The target is an adhesin from Oxalicibacterium, possibly a single domain of the full protein.

Target sequence: MFKYLMAIPASLALLATMPAQASDITVICNVQQTTDGKPQASFKRRYEIDLEPRYFKTSVDTGKGFLGEQEGFPQDINASRIVFVDDGEIMQYYDRSNGEYFYQDVSANIEATGTCTEKTAAPKPDAVKPLPARE

Starting nanobody, numbered sequentially along the chain: QVQLVESGGGLVQAGGSLRLSCAASGSTFNIYLSGWYRQAPGKQRELVAAIASNGGTNYADSVKGRFTLSRDNAKNTVYLQMNSLKPEDTAVYYCNVKDRNDYWGQGTQVTVSS

Here is the predicted structure of the unmutated complex.
């Protein structure tokens, strides 16, 4: 798959898995999509985001739980936005300053917007660092 | 859990090449992200390259085009091919993998002489 995310989920069957350990940021967005200006059914999108190194998982809930997990690396993380894709055809971001989700696929004439709820994990314990040099 | 064994560091002249290896053992099937960090004297540790379980890669801008990260799933090993090495690449290189926790190698020294 050449692009990180589709606006509409492609697959539906997942095995139940054990709960993942909390990511740095978990975001759940209520998303409204239009295709050729015509409203599509709304859905929820979840992101589980690590800031360093930058990394994310995303999944979609259309009424039967979050499914279709995909992963990738955000193109950019700046003061207000986590930009998942910006390649001139696809723009996709979450704006932490206002809780906004945005997606646009220019060639497919798809746009999606949404409002999101963010949960930030408690600071993780420091990773085990390499042992210091011996005395 | 997960244990890492790094190899392949050493001394090399500028313009040369090295290949780092990181073999993972233990409970490795839940690893979702593997890669390399480096730390030069007096500097903070920085990401060099990471590879996700779907094969997608992320490179630091300073190494794009010169370094290639790859993975051999049969051996649970990631490789960092470092070409066109510069003195600025001199650092201790650490393997890192994630499965919900961070696991780190002990580091391997890379020294690039002018």
């Amino acid at each position: 798959m050449f692009k990180y995310l589709m606006a509409i989920p492609a697959s539906l069957a997942l095995l139940a898995t054990m709960p993942a350990q909390a990511s740095d940021i978990t975001v759940i967005c209520n998303v409204q999509q239009t295709t050729d200006g015509k409203p599509q059914a709304s859905f929820k999108r979840r992101y589980e985001i690590d800031l360093e190194p930058r990394y994310f998982k995303t999944s979609v809930d259309t009424g039967k739980g979050f499914l279709g997990e995909q992963e990738g690396f955000p193109q950019d993380i700046n003061a207000s936005r986590i930009v998942f894709v910006d390649d001139g055809e696809i723009m996709q971001y979450y704006d932490r300053s206002n809780g906004e989700y945005f997606y646009q696929d220019v060639s497919a004439n798809i746009e999606a917007t949404g409002t999101c709820t963010e949960k930030t994990a408690a600071p993780k314990p420091d990773a085990v660092k390499p042992l210091p040099a011996r005395e | 859990q997960v244990q890492l064994v790094e190899s392949g560091g050493g001394l090399v002249q500028a313009g040369g090449s090295l290949r780092l290896s990181c073999a993972a053992s233990g409970s490795t099937f839940n690893i979702y992200l593997s890669g390399w960090y480096r730390q030069a004297p007096g500097k903070q540790r920085e990401l060099v390259a990471a590879i996700a379980s779907n094969g997608g890669t992320n490179y630091a801008d300073s190494v794009k085009g010169r370094f290639t990260l790859s993975r051999d799933n049969a051996k649970n090993t990631v490789y960092l091919q470092m070409n066109s090495l510069k003195p600025e690449d001199t650092a201790v290189y650490y393997c890192n993998v994630k499965d919900r926790n961070d696991y780190w190698g002990q580091g391997t020294q890379v020294t690039v002489s002018s």

All structures here were computed, and each verdict on binding is a prediction drawn from the modeled interface, not a measurement.

The first candidate replaced K with Q at position 98, in the binder's CDR3, where the lysine rested against target P53. It ranked worse than its parent, the starting design. The model could not place the variant reliably, so the reason is uncertain, but glutamine may have lacked the reach or positive charge suited to the nearby target residues D50 and E52.

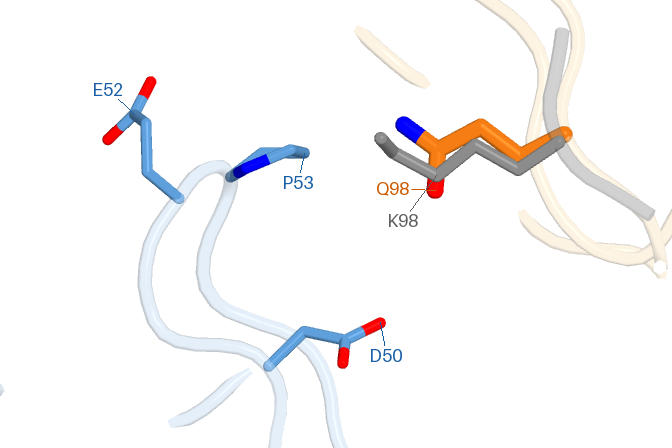
K to Q at position 98, laid onto the parent's pose near target D50, E52 and P53, with the old side chain gray, the new one orange and target residues blue. Each close-up shows one of several predicted models, with close polar atoms joined by dashes; only those that persist from model to model count as bonds in the text.

Next came S to R at position 53 in CDR2, where the serine's backbone hydrogen-bonded to target E71. The predicted effect was positive, and this candidate became the parent. The pose shifted, while the arginine kept the same backbone bond. No new side-chain contact explained the gain.

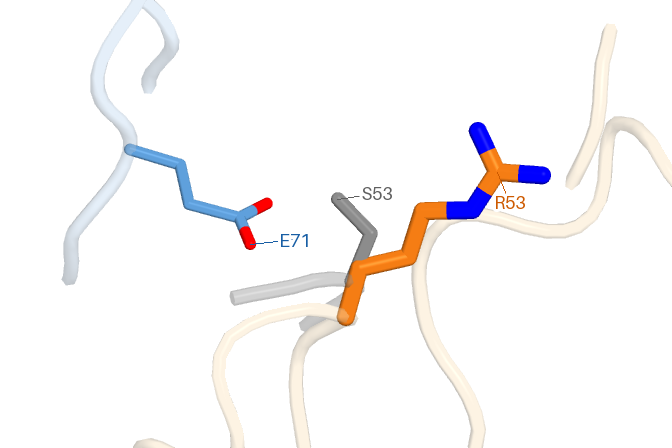
S to R at position 53, beside target E71.

The neighboring alanine lay against target E71 and F73, and its replacement was A to G at position 52. This was predicted to destabilize the complex, and no dependable pose emerged. Glycine removes a methyl group and frees the backbone, so it may have both left a gap and loosened CDR2.

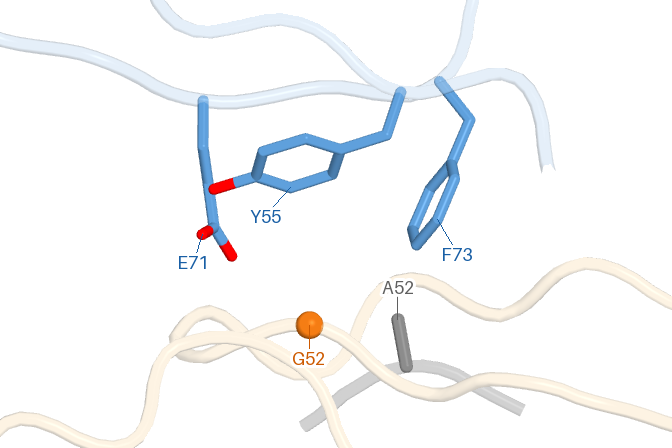
A to G at position 52, with target Y55, E71 and F73.

One candidate combined N to R at position 54 with D to N at position 99. Binder N54 had leaned on target E71, forming hydrogen bonds that involved the backbones of both residues, whereas D99 in CDR3 had no persistent partner. The pair ranked worse and left the binding mode unresolved. Disturbing the close fit to E71 was a plausible cause, although neither replacement was tested alone.

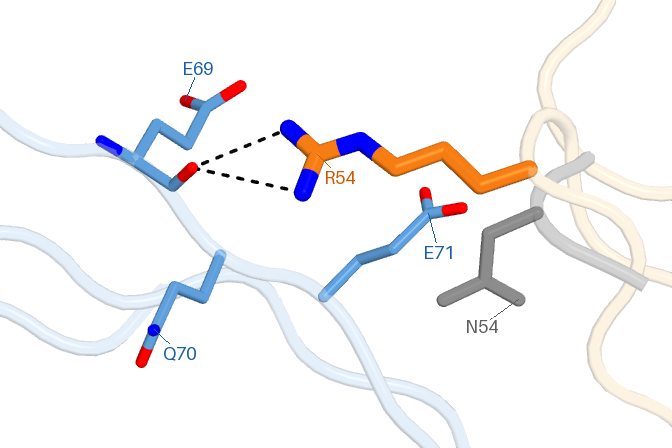
N to R at position 54, near target E69, Q70 and E71.

At the end of CDR3, Y to V at position 103 replaced a ring that touched target V128. The predicted effect was neutral, and the parent was retained. Valine made no lasting contact with the target, suggesting that the tyrosine had contributed little in this parent.

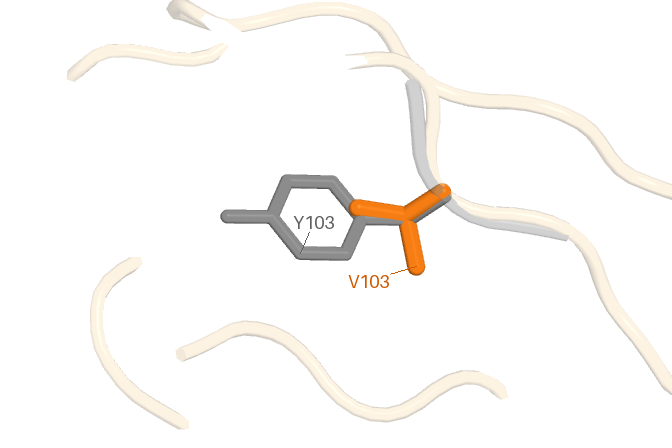
Y to V at position 103, with the parent laid onto the new pose and no target residue close enough to be drawn.

In CDR1, Y to F at position 32 altered a residue that hydrogen-bonded to target D50 and lay against target Y55. The predicted effect was strongly negative, with no trustworthy pose. Phenylalanine keeps the ring and lacks only the hydroxyl, which pointed to the bond with D50 as an important anchor.

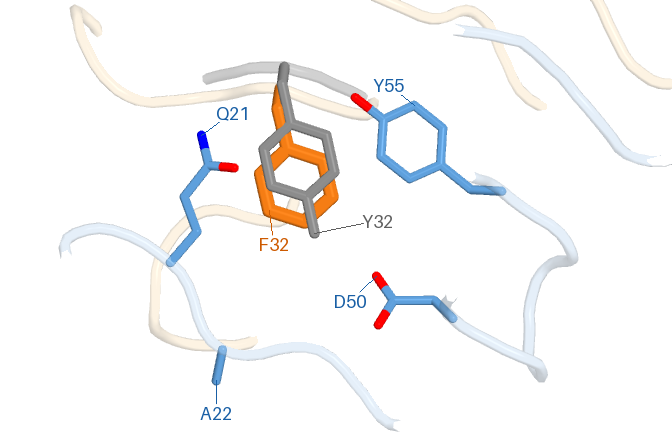
Y to F at position 32, among target Q21, A22, D50 and Y55.

The same tyrosine, with its contacts to target D50 and Y55, was then exchanged differently: Y to D at position 32. This candidate ranked worse than the parent and could not be positioned with confidence. Aspartate offers no ring and normally cannot donate a hydrogen bond to another carboxylate. Both variants thus lacked the donor, though why aspartate cost less than phenylalanine was unclear.

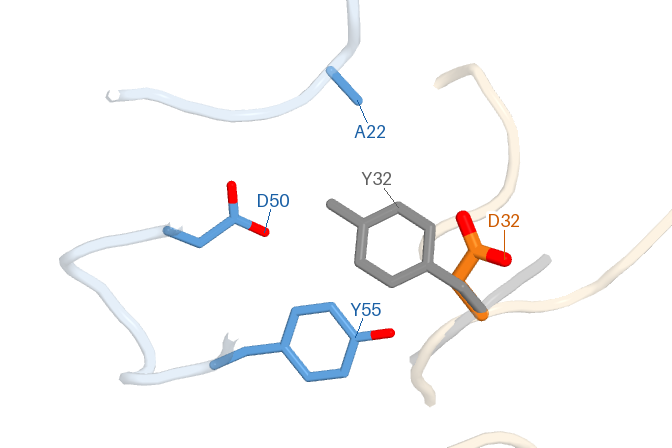
Y to D at position 32, laid onto the parent's pose near target A22, D50 and Y55.

K to Q at position 98 was tried again, now in the parent carrying R53, where the lysine still touched target P53. It was predicted to destabilize the complex greatly, and again the pose was uncertain. A penalty in both backgrounds supported the inference that lysine's length or charge mattered here.

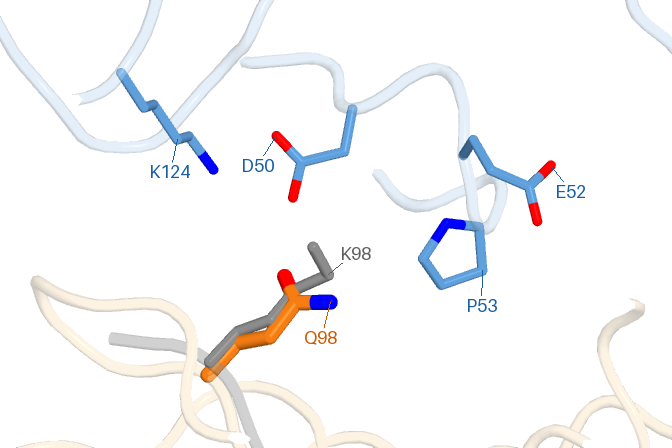
K to Q at position 98, laid onto the parent's pose with target D50, E52, P53 and K124.

Another candidate paired N to Y at position 58 with K to Y at position 98. The CDR2 asparagine had contacted target F73, and the lysine target P53. The combination ranked far worse and yielded no reliable arrangement. Losing K98 had already been costly, but either new ring could also have crowded the interface, so the responsibility could not be divided.

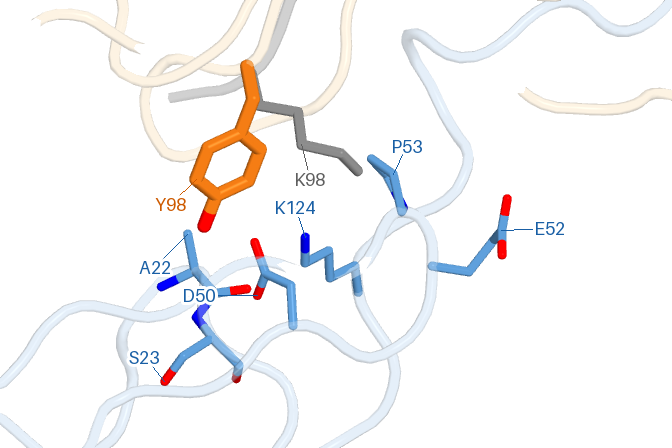
K to Y at position 98, laid onto the parent's pose near target D50, E52, P53 and K124.

G to L at position 56 added a side chain where CDR2 only grazed target F73. The replacement was predicted to stabilize the complex and was carried forward alongside R53. Leucine now sat against F73, probably burying nonpolar ring surface that glycine could not cover.

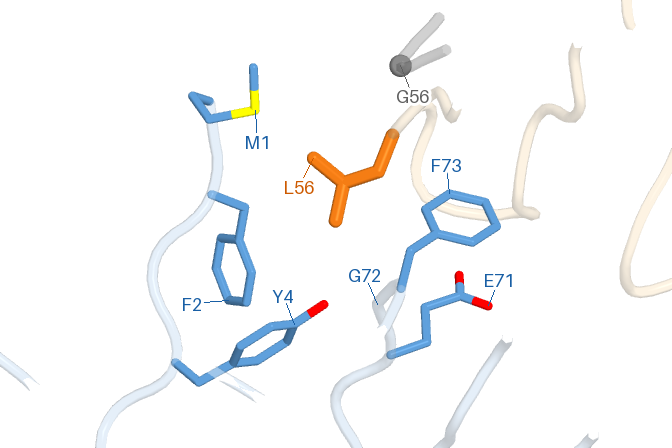
G to L at position 56, with target Y4, E71, G72 and F73.

From this parent came A to S at position 52 together with L to Y at position 56. The alanine had touched target E71 and F73, and the leucine F73. Their joint predicted effect was strongly negative, and the model settled on no convincing pose. Each replacement brought a hydroxyl and extra bulk toward a nonpolar patch, so either might have spoiled the fit.

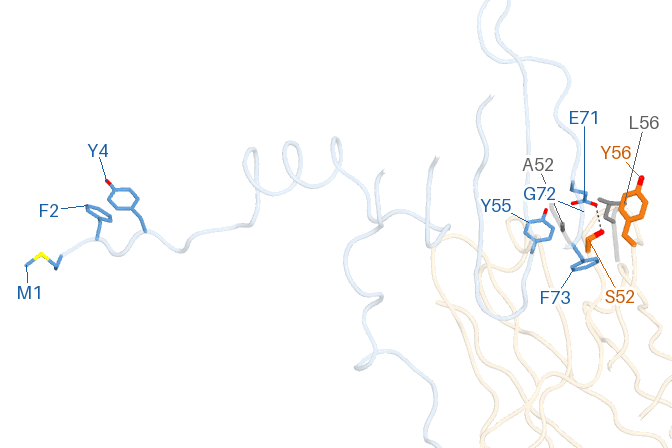
A to S at position 52 and L to Y at position 56, around target Y4, Y55, E71 and F73.

In CDR3, R to D at position 100 was combined with D to N at position 102. The arginine had rested on target A22, while the aspartate had no consistent contact. This candidate ranked better, and both replacements passed into the parent. D100 only brushed target A20, Q21 and A22, but N102 formed a backbone-to-backbone hydrogen bond with target A127. Binder K98 traded its contact with target P53 for a hydrogen bond to the backbone of target E52, and binder A52 lost touch with target E71. The loop may have seated more favorably, though neither replacement could be credited alone.

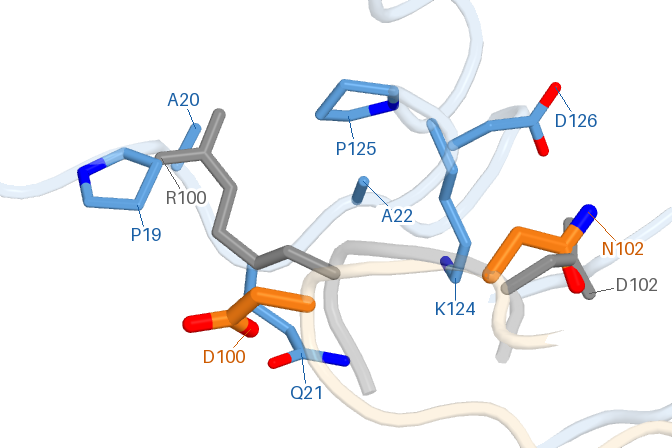
R to D at position 100 and D to N at position 102, with target P19 to A22 and K124 to D126.

R to F at position 53 changed the CDR2 residue whose backbone bonded to target E71. The predicted effect was negative. Phenylalanine kept that bond and even added contact with target M18 and P19, so the contacts did not explain the loss. Arginine's advantage over both serine and phenylalanine might have reflected a longer-range attraction to acidic target residues such as E71.

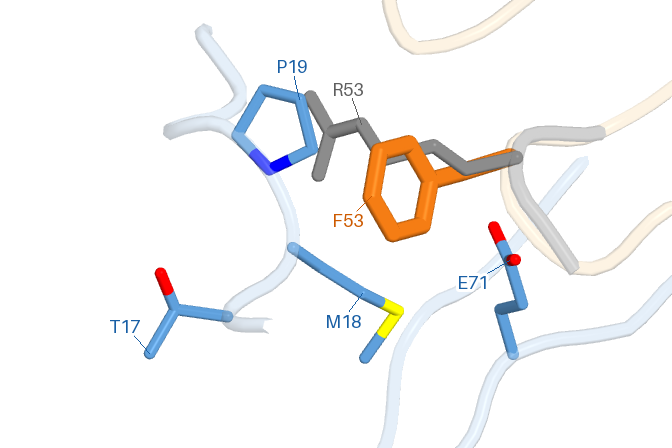
R to F at position 53, with the parent laid onto the new pose, near target T17, M18, P19 and E71.

N to L at position 102 replaced the residue joined backbone to backbone with target A127. The candidate ranked worse. In a shifted pose, leucine lay on target P53 and the A127 bond was gone. Binder Y37 and K98 picked up contacts with target E52 and D50, respectively, but binder L47 left target P53, and binder N54 and K98 lost their bonds to the backbones of target E71 and E52. Leucine apparently found a nonpolar partner at the expense of the wider interface.

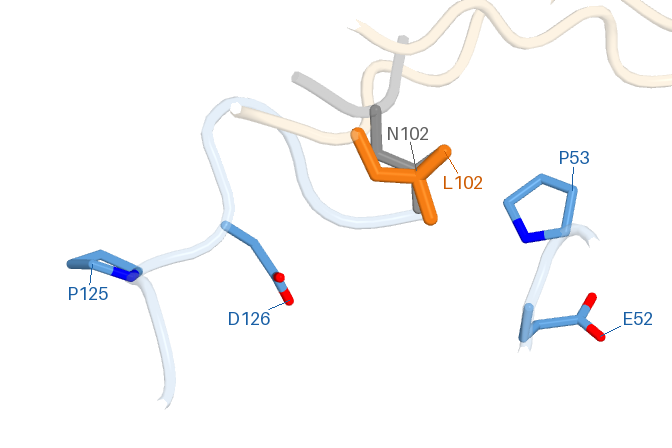
N to L at position 102, with target E52, P53, P125 and D126.

Back in CDR2, N to L at position 58 changed a polar residue lying against target F73. This was predicted to stabilize the complex, and the candidate became the parent. Leucine touched both F73 and target R54, while binder K98 returned to target P53 and gave up its bond to the backbone of target E52. A hydrocarbon side chain probably suited the ring and the arginine's aliphatic stem better than an amide did.

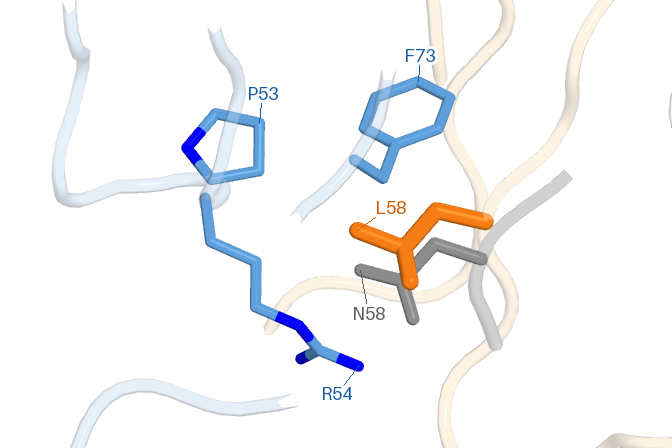
N to L at position 58, beside target P53, R54 and F73.

L to T at position 33 was then combined with L to F at position 56. Binder L33, in CDR1, had nestled against target P53, Y55 and F73, and L56 against target Y4 and F73. The candidate ranked far worse, without a credible pose. Threonine may have underfilled a hydrophobic space, or phenylalanine may have fitted poorly; the pairing could not distinguish these possibilities.

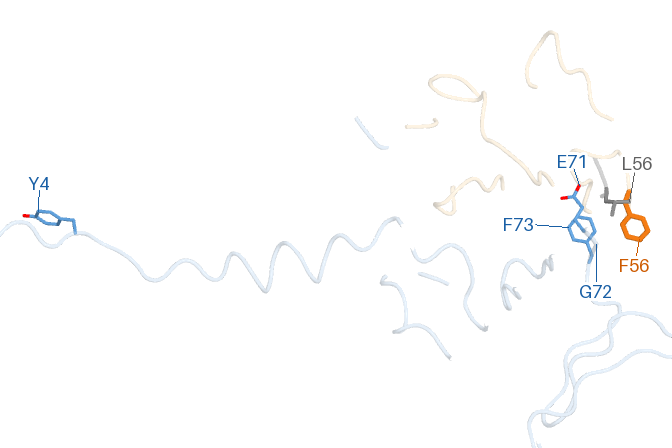
L to F at position 56, with target Y4, E71, G72 and F73.

The best design overall carried five replacements: S to R at position 53, G to L at 56, N to L at 58, R to D at 100 and D to N at 102. It ranked far better than the starting nanobody, and its interface was modeled with confidence.

Final sequence: QVQLVESGGGLVQAGGSLRLSCAASGSTFNIYLSGWYRQAPGKQRELVAAIARNGLTLYADSVKGRFTLSRDNAKNTVYLQMNSLKPEDTAVYYCNVKDDNNYWGQGTQVTVSS

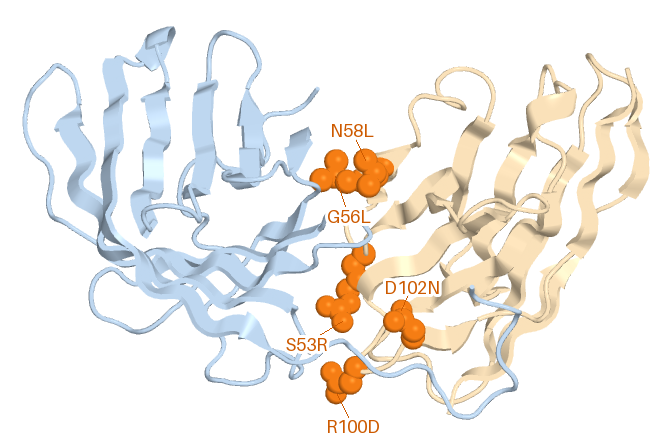
The final complex, with the target pale blue, the binder pale orange and the side chains that differ from the start shown as orange spheres.

For this target, the predictions favored nonpolar cover over target P53, Y55 and F73. Binder L33, L47, A50 and A52 supplied it from the start, and leucines at positions 56 and 58 each improved on it. Around that patch, they favored tyrosine at binder position 32, whose hydroxyl bonded to target D50 and, in the final model, K124. They also favored lysine at 98 beside target P53, and a CDR2 backbone held against target E71 by R53 and N54. Arginine was preferred at 53 despite lying near the like charge of target K57. D100 and N102 were favored as a pair, with the backbone of N102 finally bonded to target P125 and A127, while position 103 tolerated valine in an earlier parent.

The predictions argued against removing the hydroxyl at binder position 32, replacing K98, shrinking A52 to glycine, or introducing phenylalanine at 53 or leucine at 102. Aromatic rings at 56 and 58, serine at 52, threonine at 33 and arginine at 54 appeared only in unfavorable pairs, so the case against each was weaker.